# An antibody Fv interface with a molybdopterin synthase sulfur carrier subunit

The target is the molybdopterin synthase sulfur carrier subunit from an Acidiferrobacteraceae bacterium.

Target sequence: MDLKIKLVGRLKEYWNDGSSVEVTEGATVLDVLKQLNIPDEEAGMVAINDESVPRKERGIVKVVPGDSMTILPMVHGG

Starting Fv, numbered sequentially along each chain: VH: EVQLVESGGGLVQPGGSLRLSCAASGFTGKYSMFHWVRQAPGKGLEWVASILTYDGETYYADSVKGRFTISADTSKNTAYLQMNSLRAEDTAVYYCAREELETEIWYWGQGTLVTVSS VL: DIQMTQSPSSLSASVGDRVTITCRASQSIMSDLAWYQQKPGKAPKLLIYSGTSLLSGVPSRFSGSRSGTDFTLTISSLQPEDFATYYCQQYYRAPYTFGQGTKVEIK

Backbone model:
Amino acid sequence: MDLKIKLVGRLKEYWNDGSSVEVTEGATVLDVLKQLNIPDEEAGMVAINDESVPRKERGIVKVVPGDSMTILPMVHGG
Amino acid sequence: EVQLVESGGGLVQPGGSLRLSCAASGFTGKYSMFHWVRQAPGKGLEWVASILTYDGETYYADSVKGRFTISADTSKNTAYLQMNSLRAEDTAVYYCAREELETEIWYWGQGTLVTVSS
Amino acid sequence: DIQMTQSPSSLSASVGDRVTITCRASQSIMSDLAWYQQKPGKAPKLLIYSGTSLLSGVPSRFSGSRSGTDFTLTISSLQPEDFATYYCQQYYRAPYTFGQGTKVEIK
């Protein structure tokens, strides 16, 4: 299935192959981050269809066909 | 056209308080931060505090932590800096900046002067 | 904390000169570096973001480059309006830090 991806700022240095990625059905947010080669700690915020996914739920929340995912970089030194 | 207007600067004695405001207009981005950056007379730029408007997370420079509080009212597109226990070394022009996270672009106001002197 | 070491601290140049200012980060900031111009009594003006990206409306004589943690601002042919102080800034992680500035003066 195709997932629309918007990587913000420096995150494009991890993956820059277009505006969508093909993912396995049933993939979680964390699975998508792994496929994009983005460390979980480098993703400051992940939103699906403009709705934030809490960090503790990234291993549980699944993407579905037609979803749009925006990933913002971590902004603090911790 | 985007605009940031700071207000609230002035003369205050050591130990006093001031509240700065930064009114934003014309911004359309979904994800942004407000920043306060200060510049002491004849000196360089020093970051002070930031707030992520999406979730309200706040960040402070060590030099102001515990004394300054950044906040935002998203319904008014306005950020605030509450400055308590002011010291002479806090004397500076205080700039408001707004970072549009999706474009990485920082927009700046014209600054407001804070003078801490006995 | 990430230190930004900017050099030179000042320089004198003539209209038409090529000017180069450097900034080194104490650790990786990836590409999260901006260059600002500041004139007396004015706010900083963004010139370059993401290390090399020229902001729309900024003259093409300004350019940015990156080699690892070393970043360079170049003005290819200095104009009278370019006499100012220039700052680099990392925006990779808070605390966000600026270089100490480079004052570009007329010779």

All structures and binding effects described here are computed predictions, not experimental measurements.

## The light chain at target R10 and the heavy chain at target M45 and K6

The first step mutates VL Y92->Q in CDR-L3, and owing to this change the complex is predicted to weaken. Like tyrosine, glutamine lies against target R10 and holds it through a backbone hydrogen bond. VL R93 loses contact with target M74, while VH L101 gains contact with target L72. The aromatic ring may supply packing that glutamine cannot match.

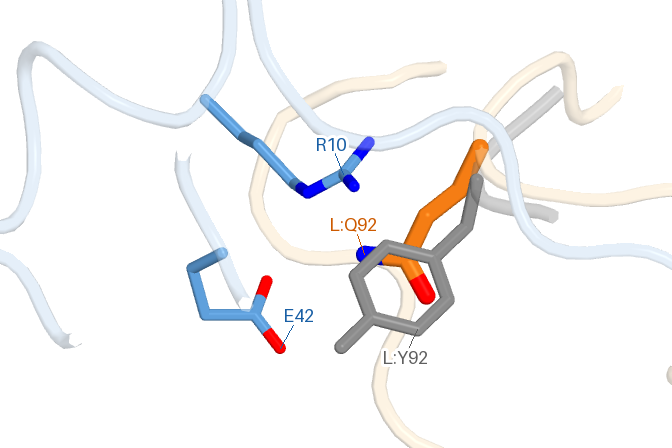
VL Y92->Q beside target R10 and E42, with the old side chain in gray, the new one in orange and target residues in blue. In every panel, a dashed line is a polar contact in that particular model; only those that persist from model to model count as bonds in the text.

For the VL M30->R variant in CDR-L1, the computed verdict is strongly detrimental. Methionine nestles against target R10, E13 and Y14, whereas the mutant cannot be placed reliably on the target. A positive charge so near target R10 is a plausible cause.

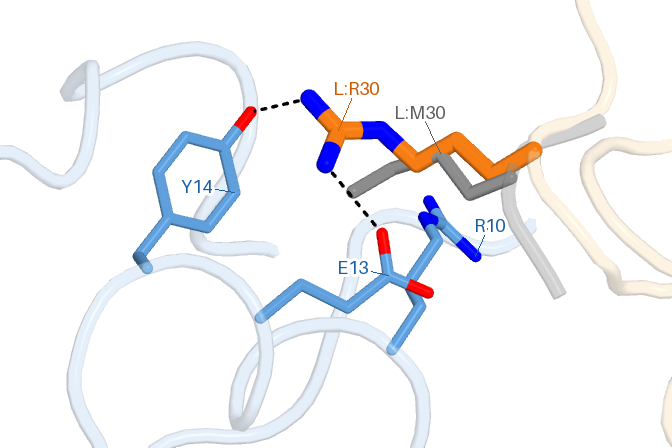
VL M30->R with target R10, E13 and Y14.

The binder bearing VH Y54->D in CDR-H2 is predicted to engage the target less tightly than the parent sequence does. Both residues touch target M45, but a small, charged carboxylate is probably a poorer partner for methionine than an aromatic ring.

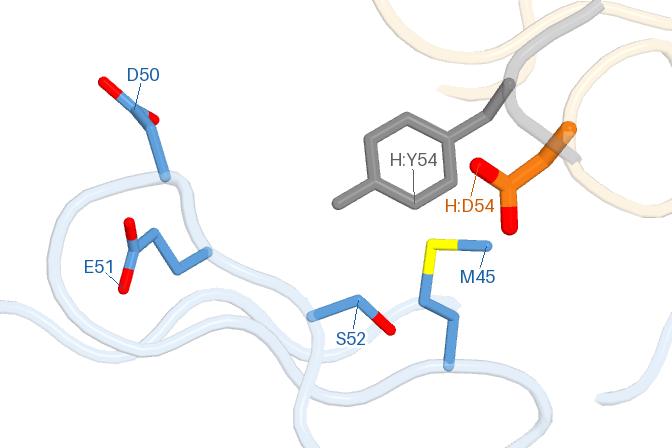
VH Y54->D with target M45, D50, E51 and S52.

With VL D32->F introduced in CDR-L1, the modelled affinity falls sharply. Aspartate rests against target R10 and forms a salt bridge with it, while the mutant yields no dependable binding geometry. Phenylalanine presumably crowds the arginine and deprives it of a polar partner.

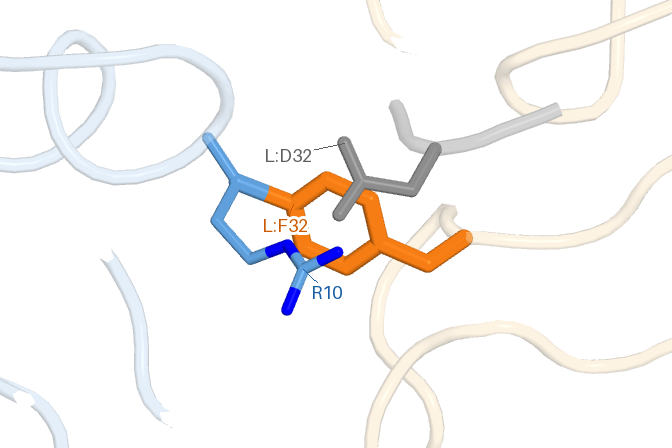
VL D32->F with target R10.

The expected effect of VH L101->E in CDR-H3 is weaker binding. Leucine only grazes target V8 and L72, whereas glutamate forms a salt bridge with target K6. The heavy chain also gains contacts with target K12, D50 and L72, but target E13 loses its salt bridge to VL R66 and its bond to the VL S31 backbone. Gains on one chain appear to come at the other's expense.

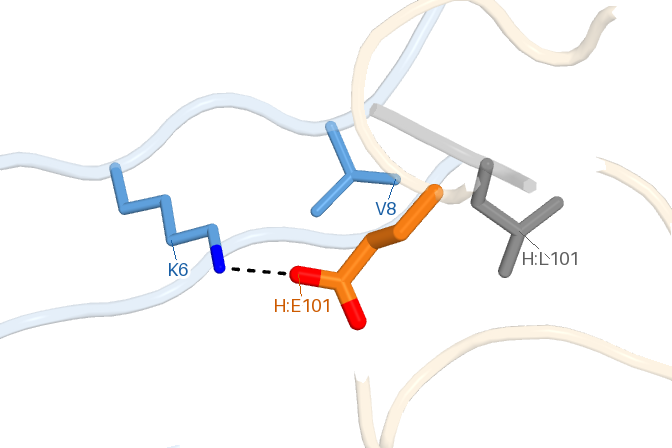
VH L101->E with target K6 and V8, the old binder laid onto the new pose.

## CDR-L1 and CDR-H2

Owing to VL D32->N, the complex is predicted to strengthen, and this variant becomes the parent sequence. Asparagine stays against target R10 and replaces the salt bridge with a hydrogen bond. VH E104 gains a bond to the target R10 backbone and VH E102 meets target V8, although VL R93 no longer rests on target H76. A neutral amide may satisfy the arginine while letting the acidic CDR-H3 settle closer.

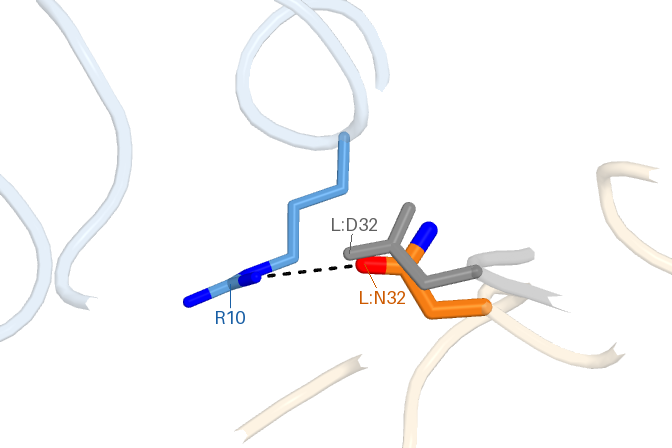
VL D32->N with target R10.

The VH Y54->R variant receives a detrimental verdict in the prediction. Arginine keeps the contact with target M45 and adds a hydrogen bond to the backbone of target D50, a residue that VH Y31 now also bonds. Despite these and other gains, the new contacts of VH E102 and E104 disappear. Taken with the aspartate result, this suggests that the target M45 surface prefers an aromatic ring to either charge.

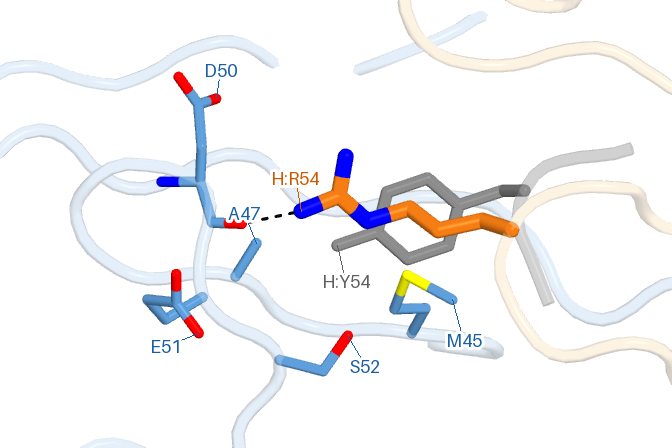
VH Y54->R with target M45, A47, D50, E51 and S52.

The binder bearing VL S31->Y in CDR-L1 is modelled to hold the target about as tightly as the parent sequence, which is retained. Serine bonds to target E13 through both backbone and side chain, while tyrosine makes no persistent contact. Those hydrogen bonds seem to contribute little overall.

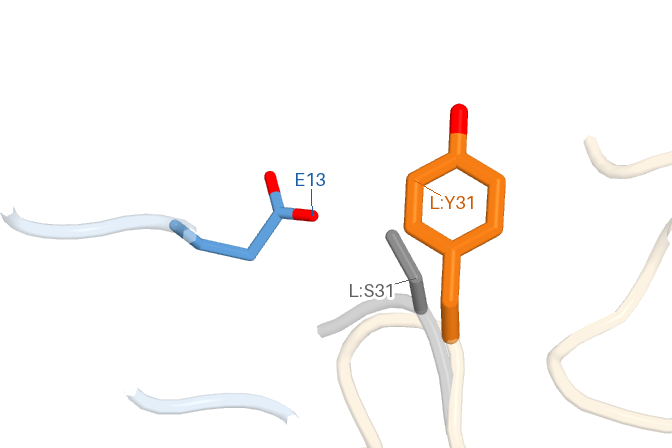
VL S31->Y with target E13.

## CDR-L3, CDR-H1 and the target's C-terminal loop

With VL Y92->N introduced, the predicted affinity drops steeply. In the current parent sequence, tyrosine lies against target R10 and also hydrogen-bonds to target E42. Asparagine keeps only the backbone bond to target R10, which also loses its hydrogen bonds with VL N32 and VH E104. The tyrosine may therefore position the arginine for its other partners.

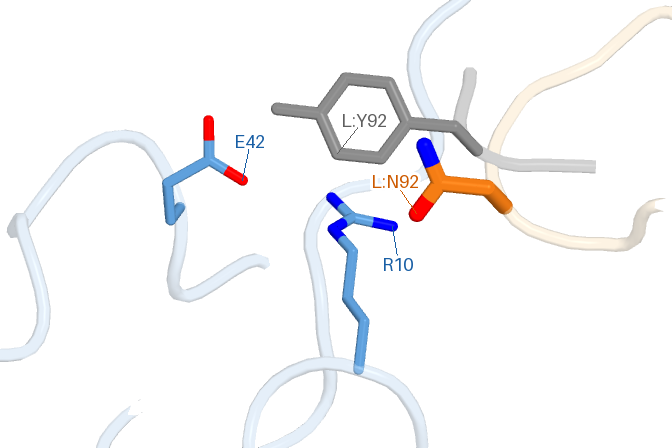
VL Y92->N with target R10 and E42.

The predicted effect of VL A94->S in CDR-L3 is stronger binding, and the mutation is carried forward. Serine preserves alanine's backbone-to-backbone bonds with target V75 and G77, and its hydroxyl adds a bond to the target G77 backbone. Neighbouring VL R93 regains its packing with target H76 and bonds to the target E41 backbone. A small polar group probably suits this loop because glycine leaves its backbone accessible.

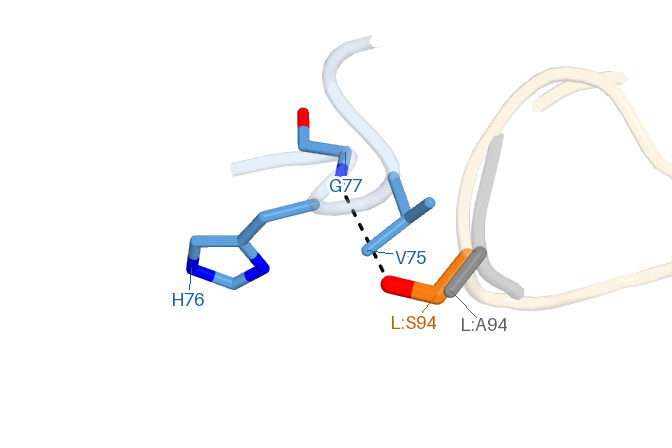
VL A94->S with target V75, H76 and G77.

Owing to VL Y92->H, the modelled complex weakens greatly. Histidine retains the backbone bond to target R10, but neither the packing against it nor the bond to target E42. Hydrogen bonds from VL N32 and VH E104 to target R10 also vanish, as does one from VL S31 to target E13. The smaller ring apparently cannot stand in for tyrosine.

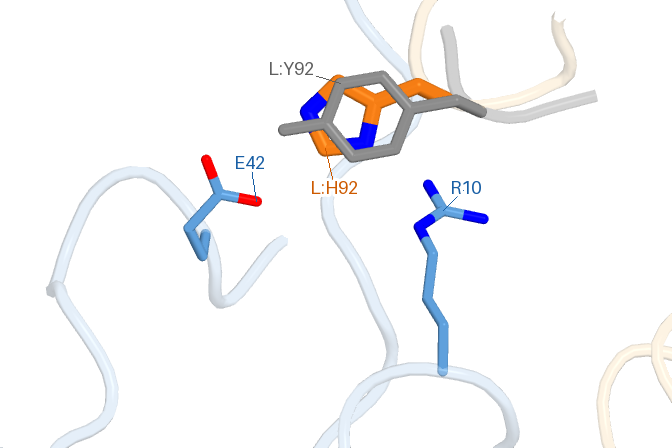
VL Y92->H with target R10 and E42.

For the VH M33->Q variant in CDR-H1, the computed verdict is beneficial, and it becomes the parent sequence. Methionine sits against target V75, whereas glutamine only brushes it and VH L52 takes up the contact. Leucine may be the better partner for valine, but the contacts do not clearly explain the gain.

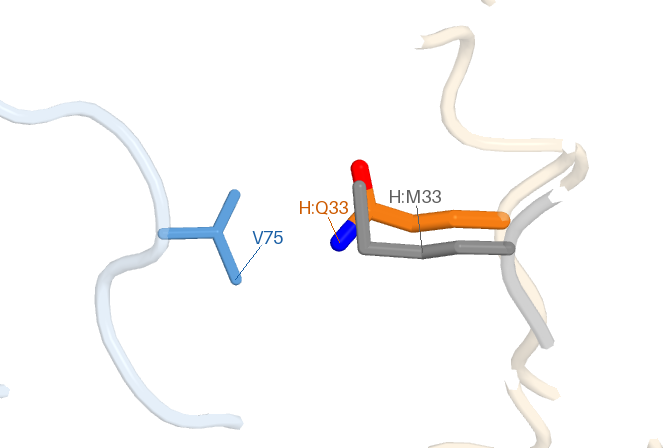
VH M33->Q with target V75.

## Loops around the target segment from K6 to Y14

The binder bearing VL L33->V in CDR-L1 is predicted to engage the target about as tightly as the parent sequence, and the mutation is not kept. Neither side chain makes lasting contact with the target. VH E104 loses its bond to the target R10 backbone, which suggests that this bond alone is not decisive.

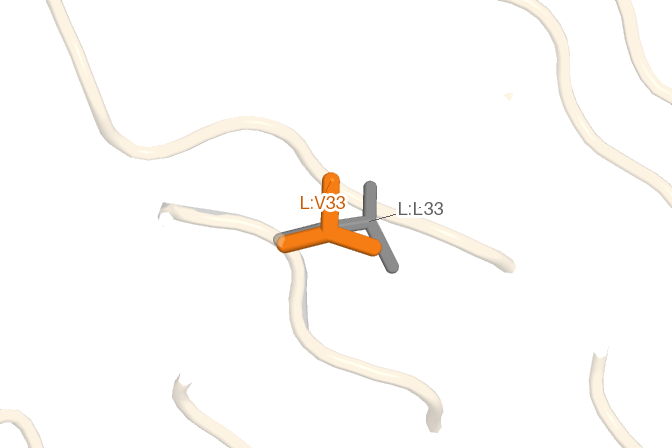
VL L33->V, with no target residue close enough to be drawn.

With VH K30->E introduced in CDR-H1, the computed affinity holds roughly steady, and the parent sequence is unchanged. Lysine forms a salt bridge with target D50. Glutamate pairs with target K6 instead while remaining near the like-charged D50, so the exchange seems to break even.

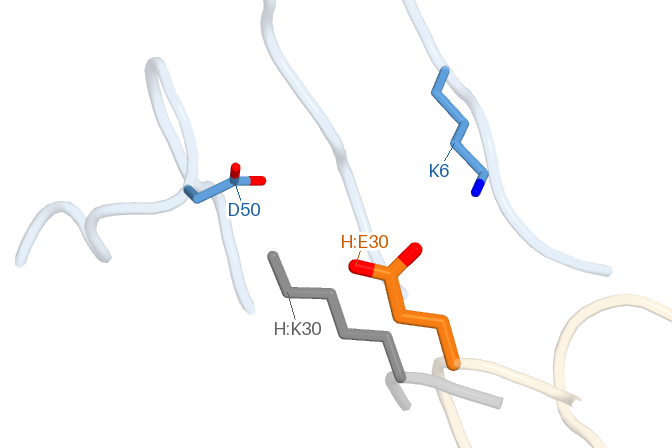
VH K30->E with target K6 and D50.

The expected effect of VL M30->F is that binding gets weaker. Phenylalanine touches target R10, E13 and Y14 as methionine does, but target E13 loses a hydrogen bond from VL S31 and its salt bridge with VL R66. The VH E104 bond to target R10 also goes. A rigid ring may fit this surface less well than a flexible chain.

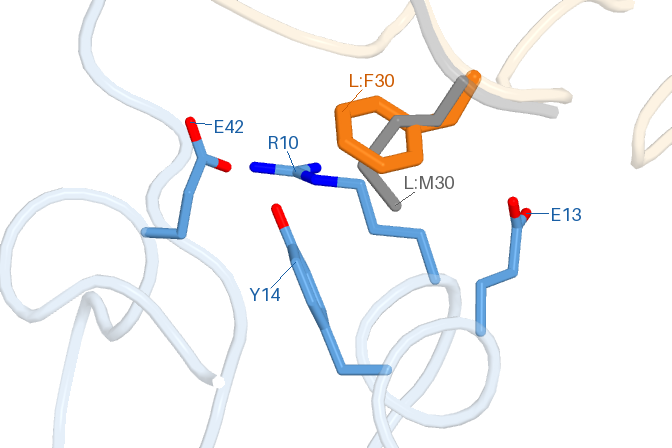
VL M30->F with target R10, E13, Y14 and E42.

Owing to VH L101->T, the complex is predicted to weaken substantially. Leucine's light contacts with target V8, G9 and L72 disappear. Target R10 loses its bonds with VL N32 and VH E104, and target H76 trades its contact with VH Y59 for new ones with CDR-L3. Since glutamate also fares poorly here, leucine may help shape CDR-H3 or seat it on the target.

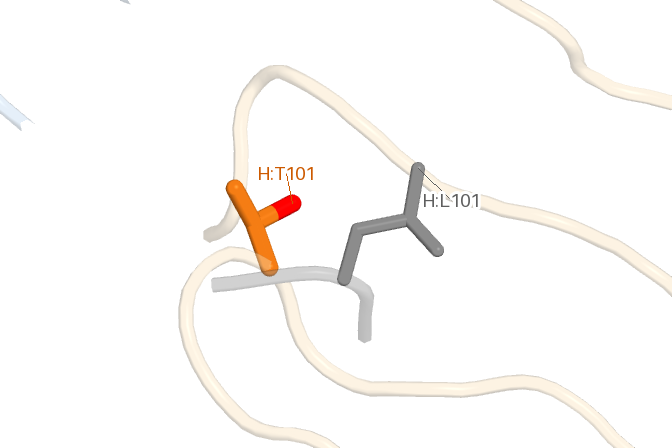
VH L101->T, the old binder laid onto the new pose, with no target residue close enough to be drawn.

For the VL Y92->L variant, the predicted verdict is strongly detrimental. Leucine keeps both the packing and the backbone bond with target R10, but cannot hydrogen-bond to target E42. VL N32 and VH E104 lose their bonds to target R10, and VL R93 its bond to target E41. Hydrophobic contact alone appears insufficient.

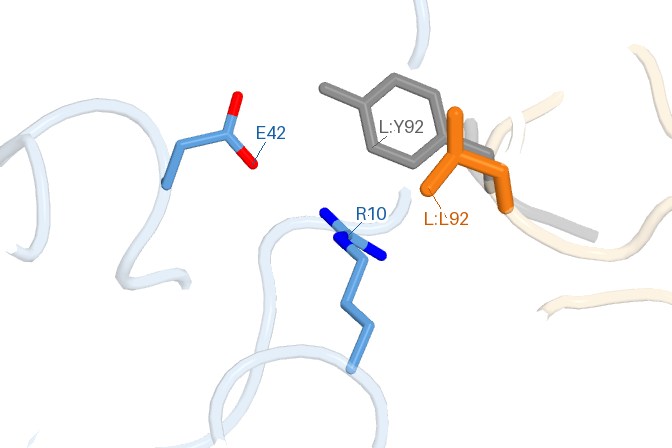
VL Y92->L with target R10 and E42.

The binder bearing VL Y92->W is modelled to engage the target far less tightly than the parent sequence does. Tryptophan lies against target R10 and E42 but hydrogen-bonds to neither, and CDR-H3 loses contacts with target V8, G9 and R10. The larger ring probably disturbs the fit across both chains.

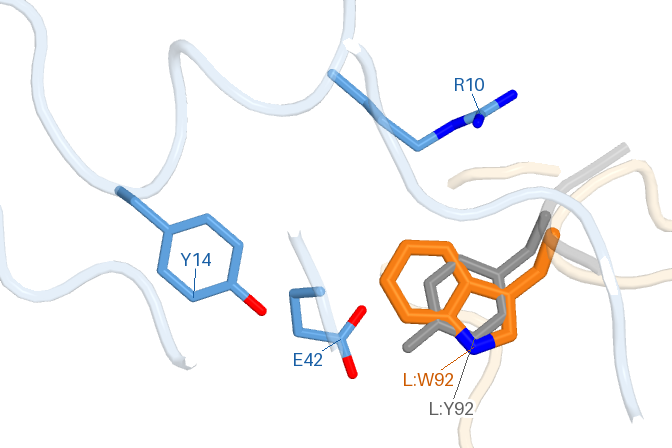
VL Y92->W with target R10, Y14 and E42.

## The interface as a whole

The best design carries VL D32->N, VL A94->S and VH M33->Q, and is predicted to bind far better than the starting Fv.

Final sequence: VH: EVQLVESGGGLVQPGGSLRLSCAASGFTGKYSQFHWVRQAPGKGLEWVASILTYDGETYYADSVKGRFTISADTSKNTAYLQMNSLRAEDTAVYYCAREELETEIWYWGQGTLVTVSS VL: DIQMTQSPSSLSASVGDRVTITCRASQSIMSNLAWYQQKPGKAPKLLIYSGTSLLSGVPSRFSGSRSGTDFTLTISSLQPEDFATYYCQQYYRSPYTFGQGTKVEIK

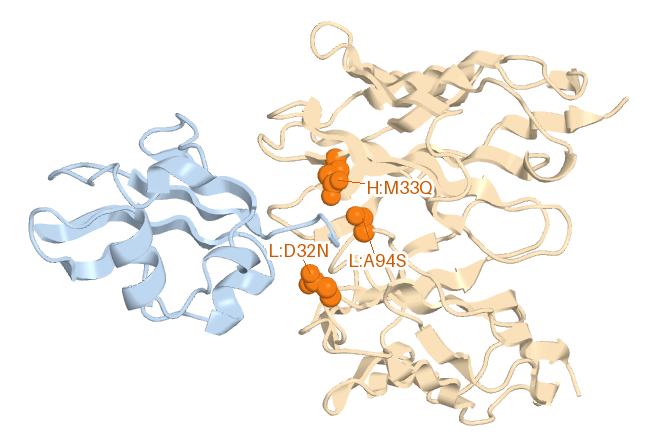
The final complex, with the target in pale blue, the binder in pale orange and side chains that differ from the start as orange spheres.

The predictions favor a binder that closely surrounds target R10. They prefer flexible, nonpolar methionine at VL 30, a small neutral amide at VL 32, and tyrosine at VL 92, where it meets both target R10 and E42. Every tested replacement of that tyrosine lowers predicted binding, as do arginine or phenylalanine at VL 30 and phenylalanine at VL 32.

Along the target's C-terminal loop, the favored design combines the contacts of VL R93 with a small hydroxyl at VL 94. Glutamine is preferred to methionine at VH 33, with VH L52 and Y59 covering target V75. Elsewhere the predictions favor tyrosine over a charged residue at VH 54, against target M45, and leucine over glutamate or threonine at VH 101.

VL 31, VL 33 and VH 30 each tolerate the one substitution tested. Overall, the predictions argue against giving up a well-fitting aromatic or nonpolar side chain merely to add a salt bridge or hydrogen bond, and they favor polar changes that roughly preserve side-chain size.